# Fitting a minibinder to an HTH bat-type protein from Sulfolobaceae

How do you grip a surface where oily side chains lie among charged groups and backbone amides? Covering the oily parts pays, but every polar group stripped of water needs a new partner. That is the problem our target, an HTH bat-type domain-containing protein from Sulfolobaceae, poses for a 75-residue helical minibinder.

The target sequence: MSLFNLSLVTFEIDHEDCWSKLTSSFPVQVKTIFAKPSKGKDYILGMDEVKTYNRRVFKDFLKSFKKEKSIYEIIQILELDSRRGIYRILFKERYENMIMSIIENYMTLYIKDLIKEGNERLLLIMPSSDVTMLKRDLESIGKIHYFNAKLVNFNDFVPTFFDFSEQERNAVLHAIRLGYYEYPRRINLEELGKIMGISKPTLEEYLRKAEKKIMSKIFREFYQQDLLFHSPDY

The starting binder: DSDDDISDLAAFIREMAQIVFIFIEYGGNDEARALLKMLLSIARRVQKDNPNSRALKRRIKFIEQMLKELDEMDQ

The two are predicted to dock like this:
Amino acid sequence: MSLFNLSLVTFEIDHEDCWSKLTSSFPVQVKTIFAKPSKGKDYILGMDEVKTYNRRVFKDFLKSFKKEKSIYEIIQILELDSRRGIYRILFKERYENMIMSIIENYMTLYIKDLIKEGNERLLLIMPSSDVTMLKRDLESIGKIHYFNAKLVNFNDFVPTFFDFSEQERNAVLHAIRLGYYEYPRRINLEELGKIMGISKPTLEEYLRKAEKKIMSKIFREFYQQDLLFHSPDY
Amino acid sequence: DSDDDISDLAAFIREMAQIVFIFIEYGGNDEARALLKMLLSIARRVQKDNPNSRALKRRIKFIEQMLKELDEMDQ
Repeated sequence: MSLFNLSLVTFEIDHEDCWSKLTSSFPVQVKTIFAKPSKGKDYILGMDEVKTYNRRVFKDFLKSFKKEKSIYEIIQILELDSRRGIYRILFKERYENMIMSIIENYMTLYIKDLIKEGNERLLLIMPSSDVTMLKRDLESIGKIHYFNAKLVNFNDFVPTFFDFSEQERNAVLHAIRLGYYEYPRRINLEELGKIMGISKPTLEEYLRKAEKKIMSKIFREFYQQDLLFHSPDY
Repeated sequence: DSDDDISDLAAFIREMAQIVFIFIEYGGNDEARALLKMLLSIARRVQKDNPNSRALKRRIKFIEQMLKELDEMDQ
């Protein structure tokens, strides 16, 4: 049972005067890797992943994308997999009347989007008390095709958030519960493995993998490397 | 960059709030409280330089409400 009333919010919005409309003219799907408003709200620094049929479709989309009034600057383009048509664009765009600018005003615990066929679909986890205000703000900039909110427990989404296998999730949760991560430690790996019914080496493997995923997510490897120019994960 | 302090803080609070919920789920209420107090301290320092930020006010309200509910659970 959740300590807070959190809602899983899903909606689809048709946003006028936005580059997202290009996804109705070109057979592309776009997702946001990150979107960061500038301090003065002069622009949003964004990285989007674009999936197309092939390089030619991407180039045609990009020509139109560059011409959109809301697009201020293309900083870099990455070809992640040209055979599968997967690209990333690092760019600056307009701050005003953008969905991500509205969402930035709210406390969120999770954000995922998909932009296709001229529409933006979003999935958020946020405090339930803010949901009505979010909907009203969104209605001011676009036509909402559907908007759903459902009470959820955030920890039900932990495997999705960290991309844990079931075994990795179980290992981390038992380790936390039984005090493996406490100082001083309340349990060692041999004892923990016996409780879980798995060998020490197997438990070490699961914890190592889970810890890597947690550390990578929290410290966002791009602060330590120039991942923005090659293969950023968000 | 340093000019984006509010945006950087927002992402940090989102990430740390995720960890707070994990602590609470597994009986780490003291750890959750400590983390929330740290977040509140940081957010209030940034608020001094940004007193009109609605985004920051909402985040501070969230942290304060979480702390209040944790205290009520310990009653």

No experiment stands behind what follows: all structures and outcomes are predictions. Each mutant makes one change to the current lead, the best design so far. We begin with the starting binder, whose placement on the target is uncertain.

## 1. F21I

The binder's F21, in helix 1, has no contacts we can trust. Is predicted binding preserved, improved or reduced when its ring gives way to isoleucine?

Reduced. The mutant cannot be placed reliably either, so contacts offer no explanation.

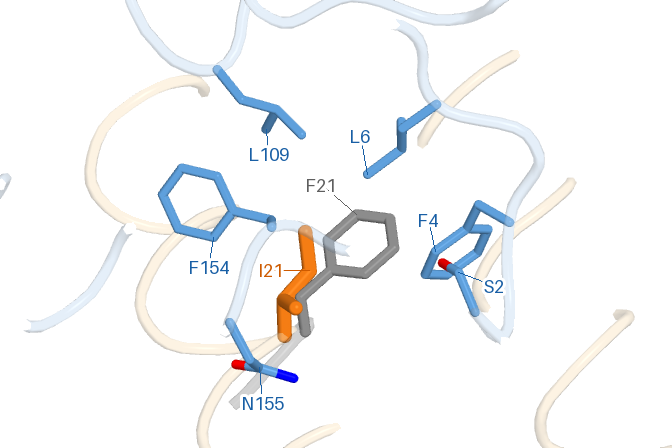
F21I near the target's F4, L6, L109 and F154, with the old side chain gray, the new one orange and target residues blue. Here and below, any dashes link polar atoms that lie close in one sampled model; the text counts only contacts that most of the models share.

## 2. A55N

The binder's A55, in helix 3, likewise has no known partner. Is an asparagine here worth making if we want tighter predicted binding?

No, it probably binds worse. The placement stays uncertain. Asparagine suits a helix less well than alanine, which may contribute.

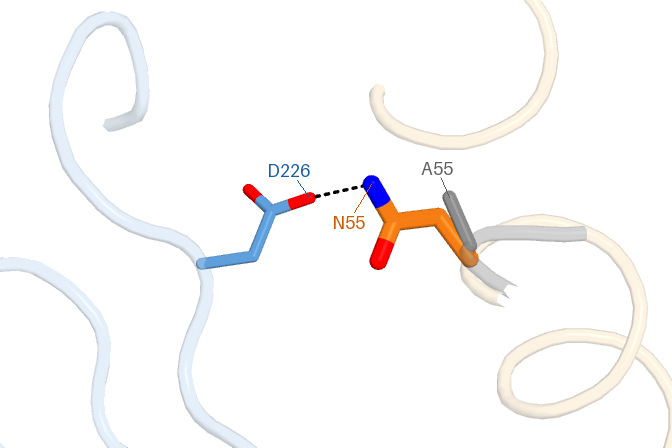
A55N and the target's D226, with the old binder laid onto the new pose.

## 3. E69M

Further along the binder's helix 3 is E69, also without established contacts. Would trading its charge for an oily methionine be expected to raise or lower binding?

Lower it, most likely. No dependable interface appears to tell us why.

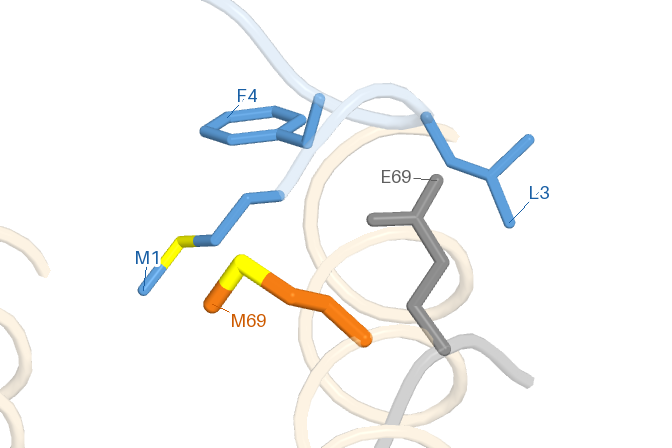
E69M near the target's M1, L3 and F4.

## 4. A10R

We cannot yet say what the binder's A10, in helix 1, touches. What happens to predicted binding with a long, positive arginine there?

It is reduced. The model still finds no convincing fit, and the cause remains open.

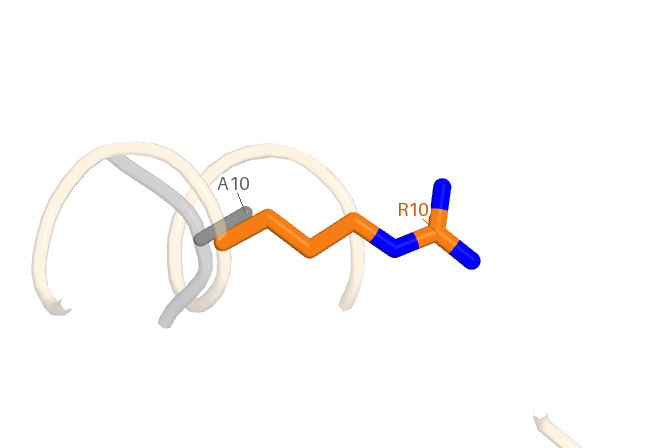
A10R, with the old binder laid onto the new pose and no target residue close enough to draw.

## 5. R58F

The binder's R58, in helix 3, has no assigned partner. Do the predictions make a phenylalanine here worth synthesizing?

No, binding is probably weaker. Offering an aromatic ring does not settle the binder onto any particular site.

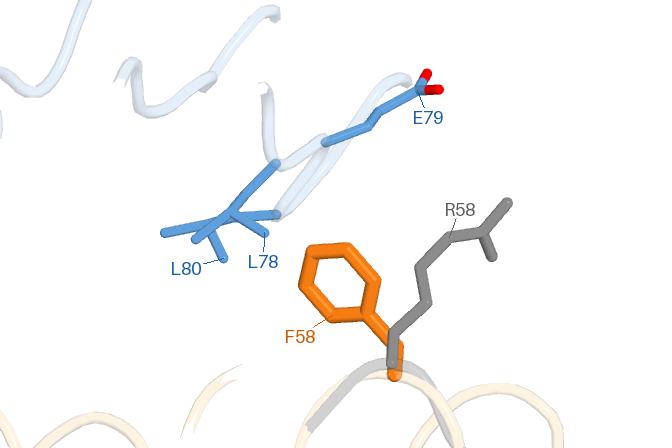
R58F near the target's L78, E79 and L80, with the old binder laid onto the new pose.

## 6. E25K

The binder's E25, in helix 1, has no reliable contacts either. Should reversing its charge raise or lower predicted binding?

Raise it, and by a lot. The binder now takes a definite position, with K25 hydrogen-bonding to the backbone of the target's N155 and resting against N155 and V158. Lysine probably suits this spot because its amine can donate to a backbone carbonyl, as glutamate cannot, while its carbon chain covers the valine. This mutant becomes the current lead.

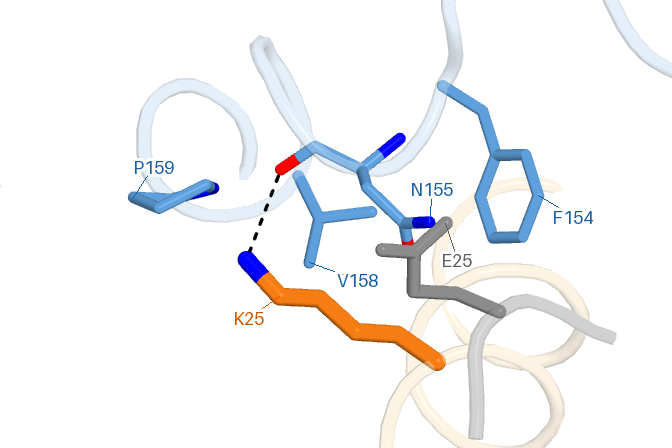
E25K beside the target's F154, N155, V158 and P159.

## 7. I42K

The binder's I42, in helix 2, makes no lasting contact with the target. Is predicted binding preserved, improved or reduced by lysine?

Improved. K42 has no steady partner either, although the binder's I22 gains contact with the target's F161. The effect seems indirect, perhaps through how the helices settle together. The current lead now carries E25K and I42K.

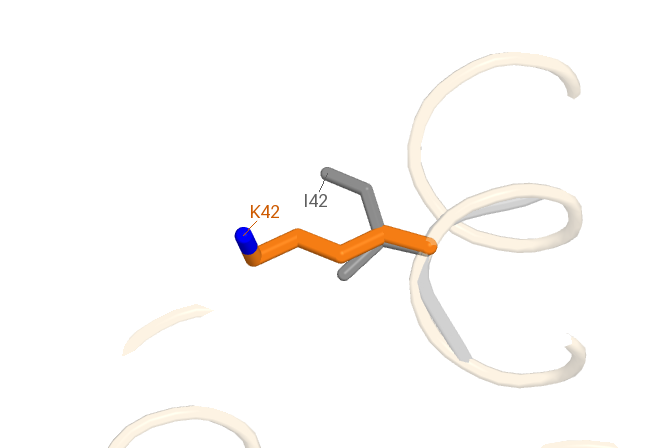
I42K, with the old binder laid onto the new pose and no target residue within drawing range.

## 8. Y26N

The binder's Y26, in helix 1, hydrogen-bonds to the target's R169 and lies against R169 and L173. Is the smaller asparagine worth making for tighter predicted binding?

No, it probably binds worse. N26 touches the target's I176 instead, and the binder's I22 loses the target's F161. The lost ring contacts may matter, as may asparagine's poor fit in helices.

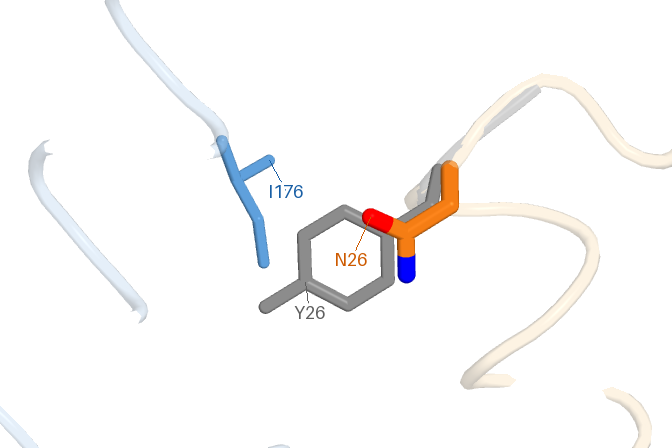
Y26N and the target's I176, with the old binder laid onto the new pose.

## 9. M66V

The binder's M66, in helix 3, rests on F4 in a target loop. Would a shorter, branched valine be expected to raise or lower binding?

Raise it, most likely. V66 keeps that contact, while the binder's E69 gains a hydrogen bond to the F4 backbone and its M73 joins the packing on F4. The compact side chain plausibly lets the helix sit closer to the loop. M66V joins the current lead.

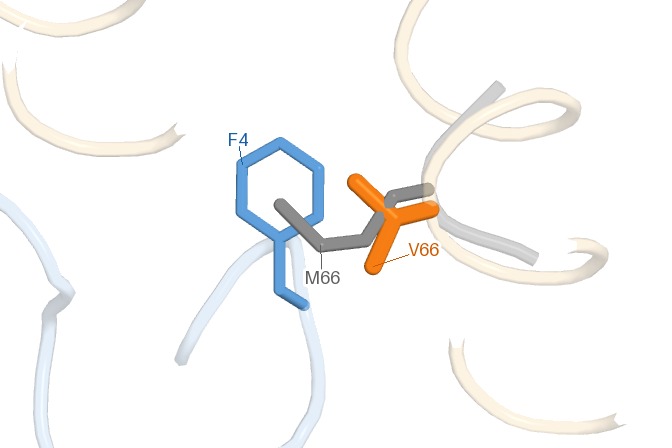
M66V against the target's F4.

## 10. Q18R

The binder's Q18, in helix 1, hydrogen-bonds to the target's K217 and L109 backbone, and presses against F161 and K217. How does predicted binding respond to arginine?

It is sharply reduced. R18 keeps the L109 bond and F161 but loses K217. The binder's R14 also leaves the target's I111, and its I24 trades the target's F4 and F154 for L3, while its F62 gains F4. Arginine cannot accept a hydrogen bond from lysine, and their like charges probably repel.

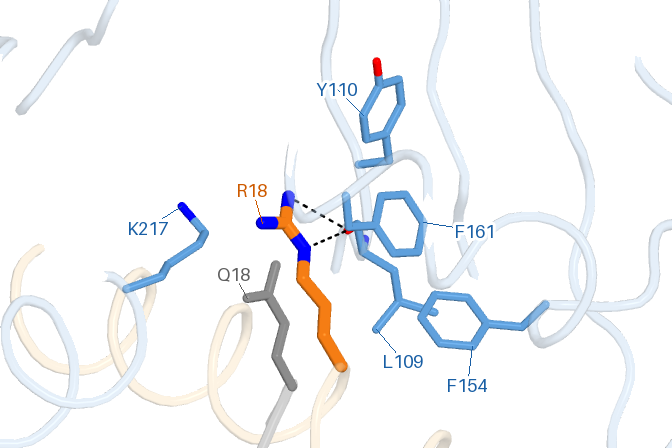
Q18R among the target's L109, Y110, F154, F161 and K217.

## 11. R14K

The binder's R14, in helix 1, lies across the target's T108, L109 and I111. Lysine keeps the charge; is it worth making on predicted affinity?

No, it probably binds far worse. K14 touches the target's M107 and hydrogen-bonds to T108, but gives up L109 and I111. The binder shifts, and its I24 loses the target's F4 and F154. A new salt bridge from the binder's R54 to the target's D137 does not compensate. Arginine's reach and flat tip appear to matter beyond its charge.

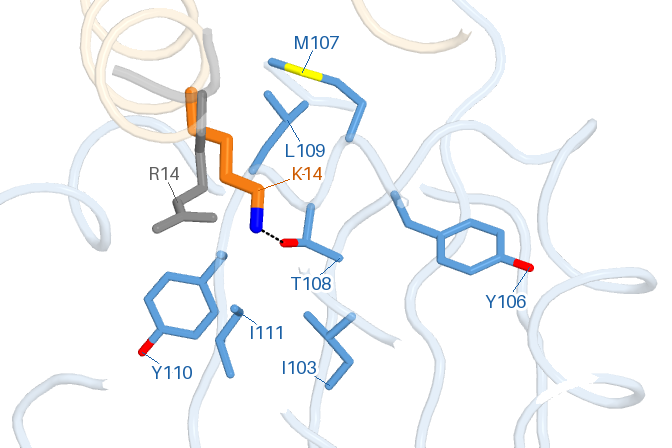
R14K beside the target's M107, T108, L109 and I111.

## 12. R59H

The binder's R59, in helix 3, hydrogen-bonds to the backbone of the target's E104 and Y106 and leans on M107. Should histidine raise or lower predicted binding?

Lower it, drastically. The binder no longer has a credible position at all. Histidine, shorter and mostly neutral, probably cannot bridge backbone carbonyls as arginine's several donors can.

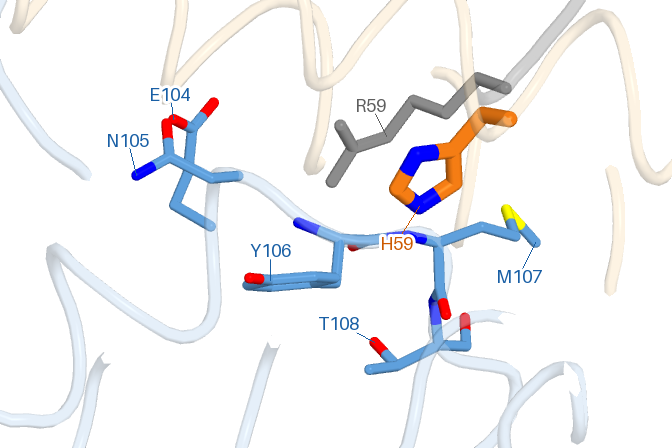
R59H near the target's E104, Y106 and M107, with the mutant laid onto the earlier design's pose.

## 13. Y26N again

Now that the current lead includes M66V, the binder's Y26 has no persistent target contact. With asparagine there, is predicted binding preserved, improved or reduced?

Greatly reduced. N26 only grazes the target's I176 and E182, and the binder moves. Its I24 loses the target's F4 and F154, and its F62 loses L6, despite new contacts with the target's L3 and F222. Direct contacts at position 26 cannot explain this; a less stable helix 1 would fit both Y26N results.

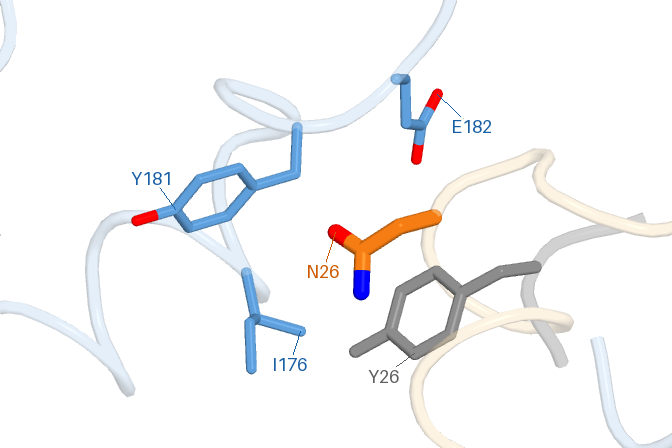
Y26N near the target's I176, Y181 and E182.

## 14. S7R

The binder's S7, early in helix 1, nestles against the target's P37 and hydrogen-bonds to its backbone. Is arginine worth making here for tighter predicted binding?

No, it probably binds worse. R7 finds no steady partner. This close approach seems to suit a small hydroxyl better than a long side chain.

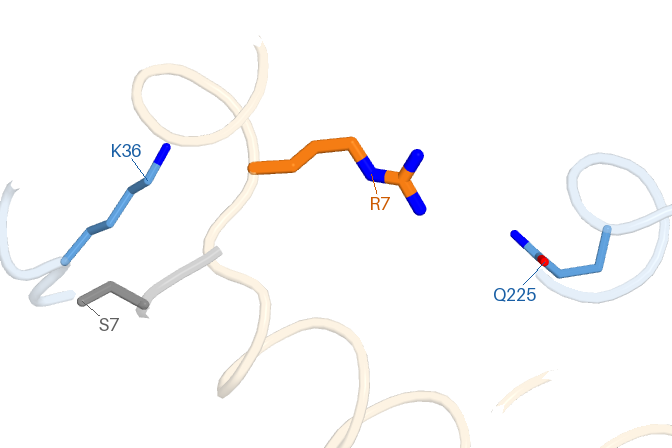
S7R near the target's K36 and Q225, with the old binder laid onto the new pose.

## 15. D8F

Next door, the binder's D8 forms a salt bridge with the target's K36. Would phenylalanine be expected to raise or lower binding?

Lower it, most likely. F8 reaches the target's L228, but that oily contact apparently does not repay the lost charge pair.

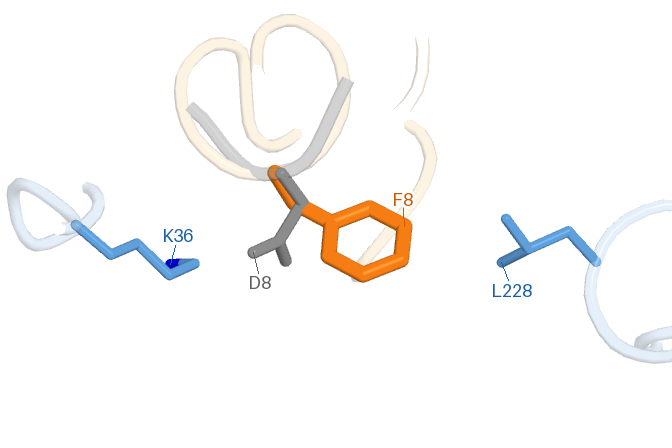
D8F with the target's K36 and L228.

## 16. Q18E

The binder's Q18 links the target's K217 and L109 backbone while touching F161. Glutamate has nearly the same shape, with a negative charge. What becomes of predicted binding?

It is greatly reduced. E18 keeps F161 and forms a salt bridge with K217, but loses the L109 bond. Several binder contacts go too: R14 with the target's I111, F21 with L6, and I24 with F4. Taken with Q18R, this suggests the position must both donate and accept hydrogen bonds, as glutamine's amide does.

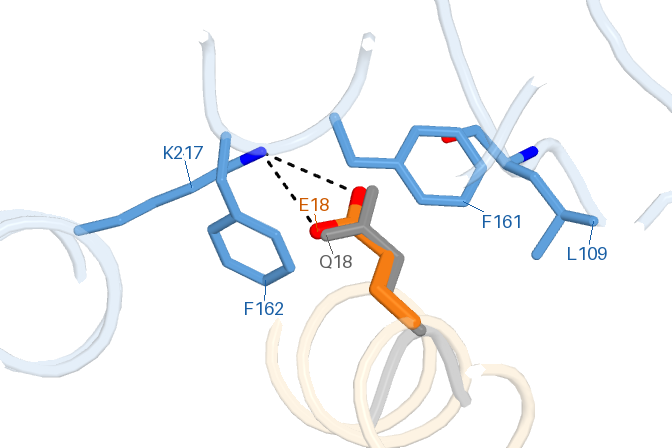
Q18E among the target's L109, F161, F162 and K217, with the old binder laid onto the new pose.

## 17. R14W

Recall that the binder's R14 spans the target's T108, L109 and I111. Do the predictions justify making a tryptophan mutant here?

No, it probably binds much worse. W14 hydrogen-bonds to the L109 backbone and touches L109 and K217, but abandons T108 and I111. The binder shifts, with its F21 losing the target's L6, its I24 losing F154 and its K25 losing V158. Like lysine, tryptophan misses I111, suggesting that arginine's particular shape helps hold helix 1 in register.

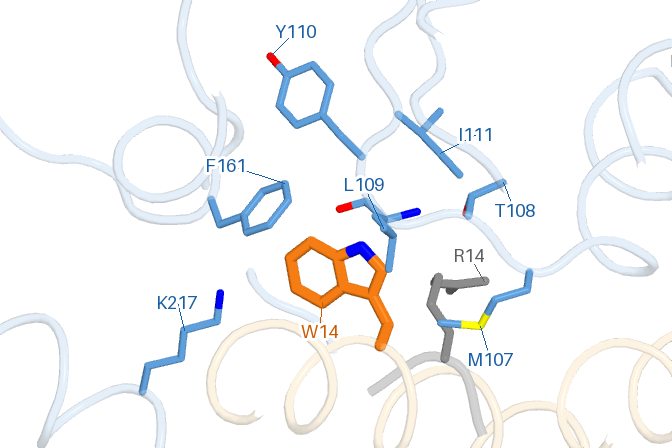
R14W beside the target's T108, L109, I111, F161 and K217.

## What does this target want?

The best design overall carries E25K, I42K and M66V. It has a confidently modelled interface and is predicted to bind far better than the start.

Its sequence: DSDDDISDLAAFIREMAQIVFIFIKYGGNDEARALLKMLLSKARRVQKDNPNSRALKRRIKFIEQVLKELDEMDQ

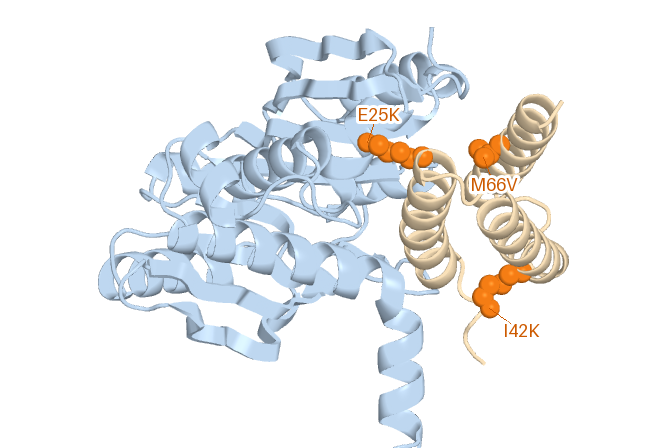
The final complex, with the target pale blue, the binder pale orange and the side chains that differ from the start as orange spheres.

The predictions favor an oily center built from helices 1 and 3. The binder's F21, I24 and F62, with a compact V66 and nearby M73, together cover the target's L3, F4, L6, L109, P127 and F154, although most of these positions were never varied in a reliable pose.

Around that center, they favor side chains that bond to the target's backbone. On the binder, that means lysine at 25 for N155, arginine at 59 for E104 and Y106, and glutamine at 18 to join L109 with the K217 side chain. Arginine at 14 lies across the strand to I111, while a small serine at 7 and an acid at 8 meet the target's P37 and K36. Lysine at 42 and tyrosine at 26 appear to help indirectly.

The predictions disfavor glutamate at 25, either charge at 18, histidine at 59, asparagine at 26 and bulky replacements at 7 or 8. Even lysine for arginine at 14 is costly in the model, so matching charge is not enough: reach and hydrogen bonding seem to need matching too.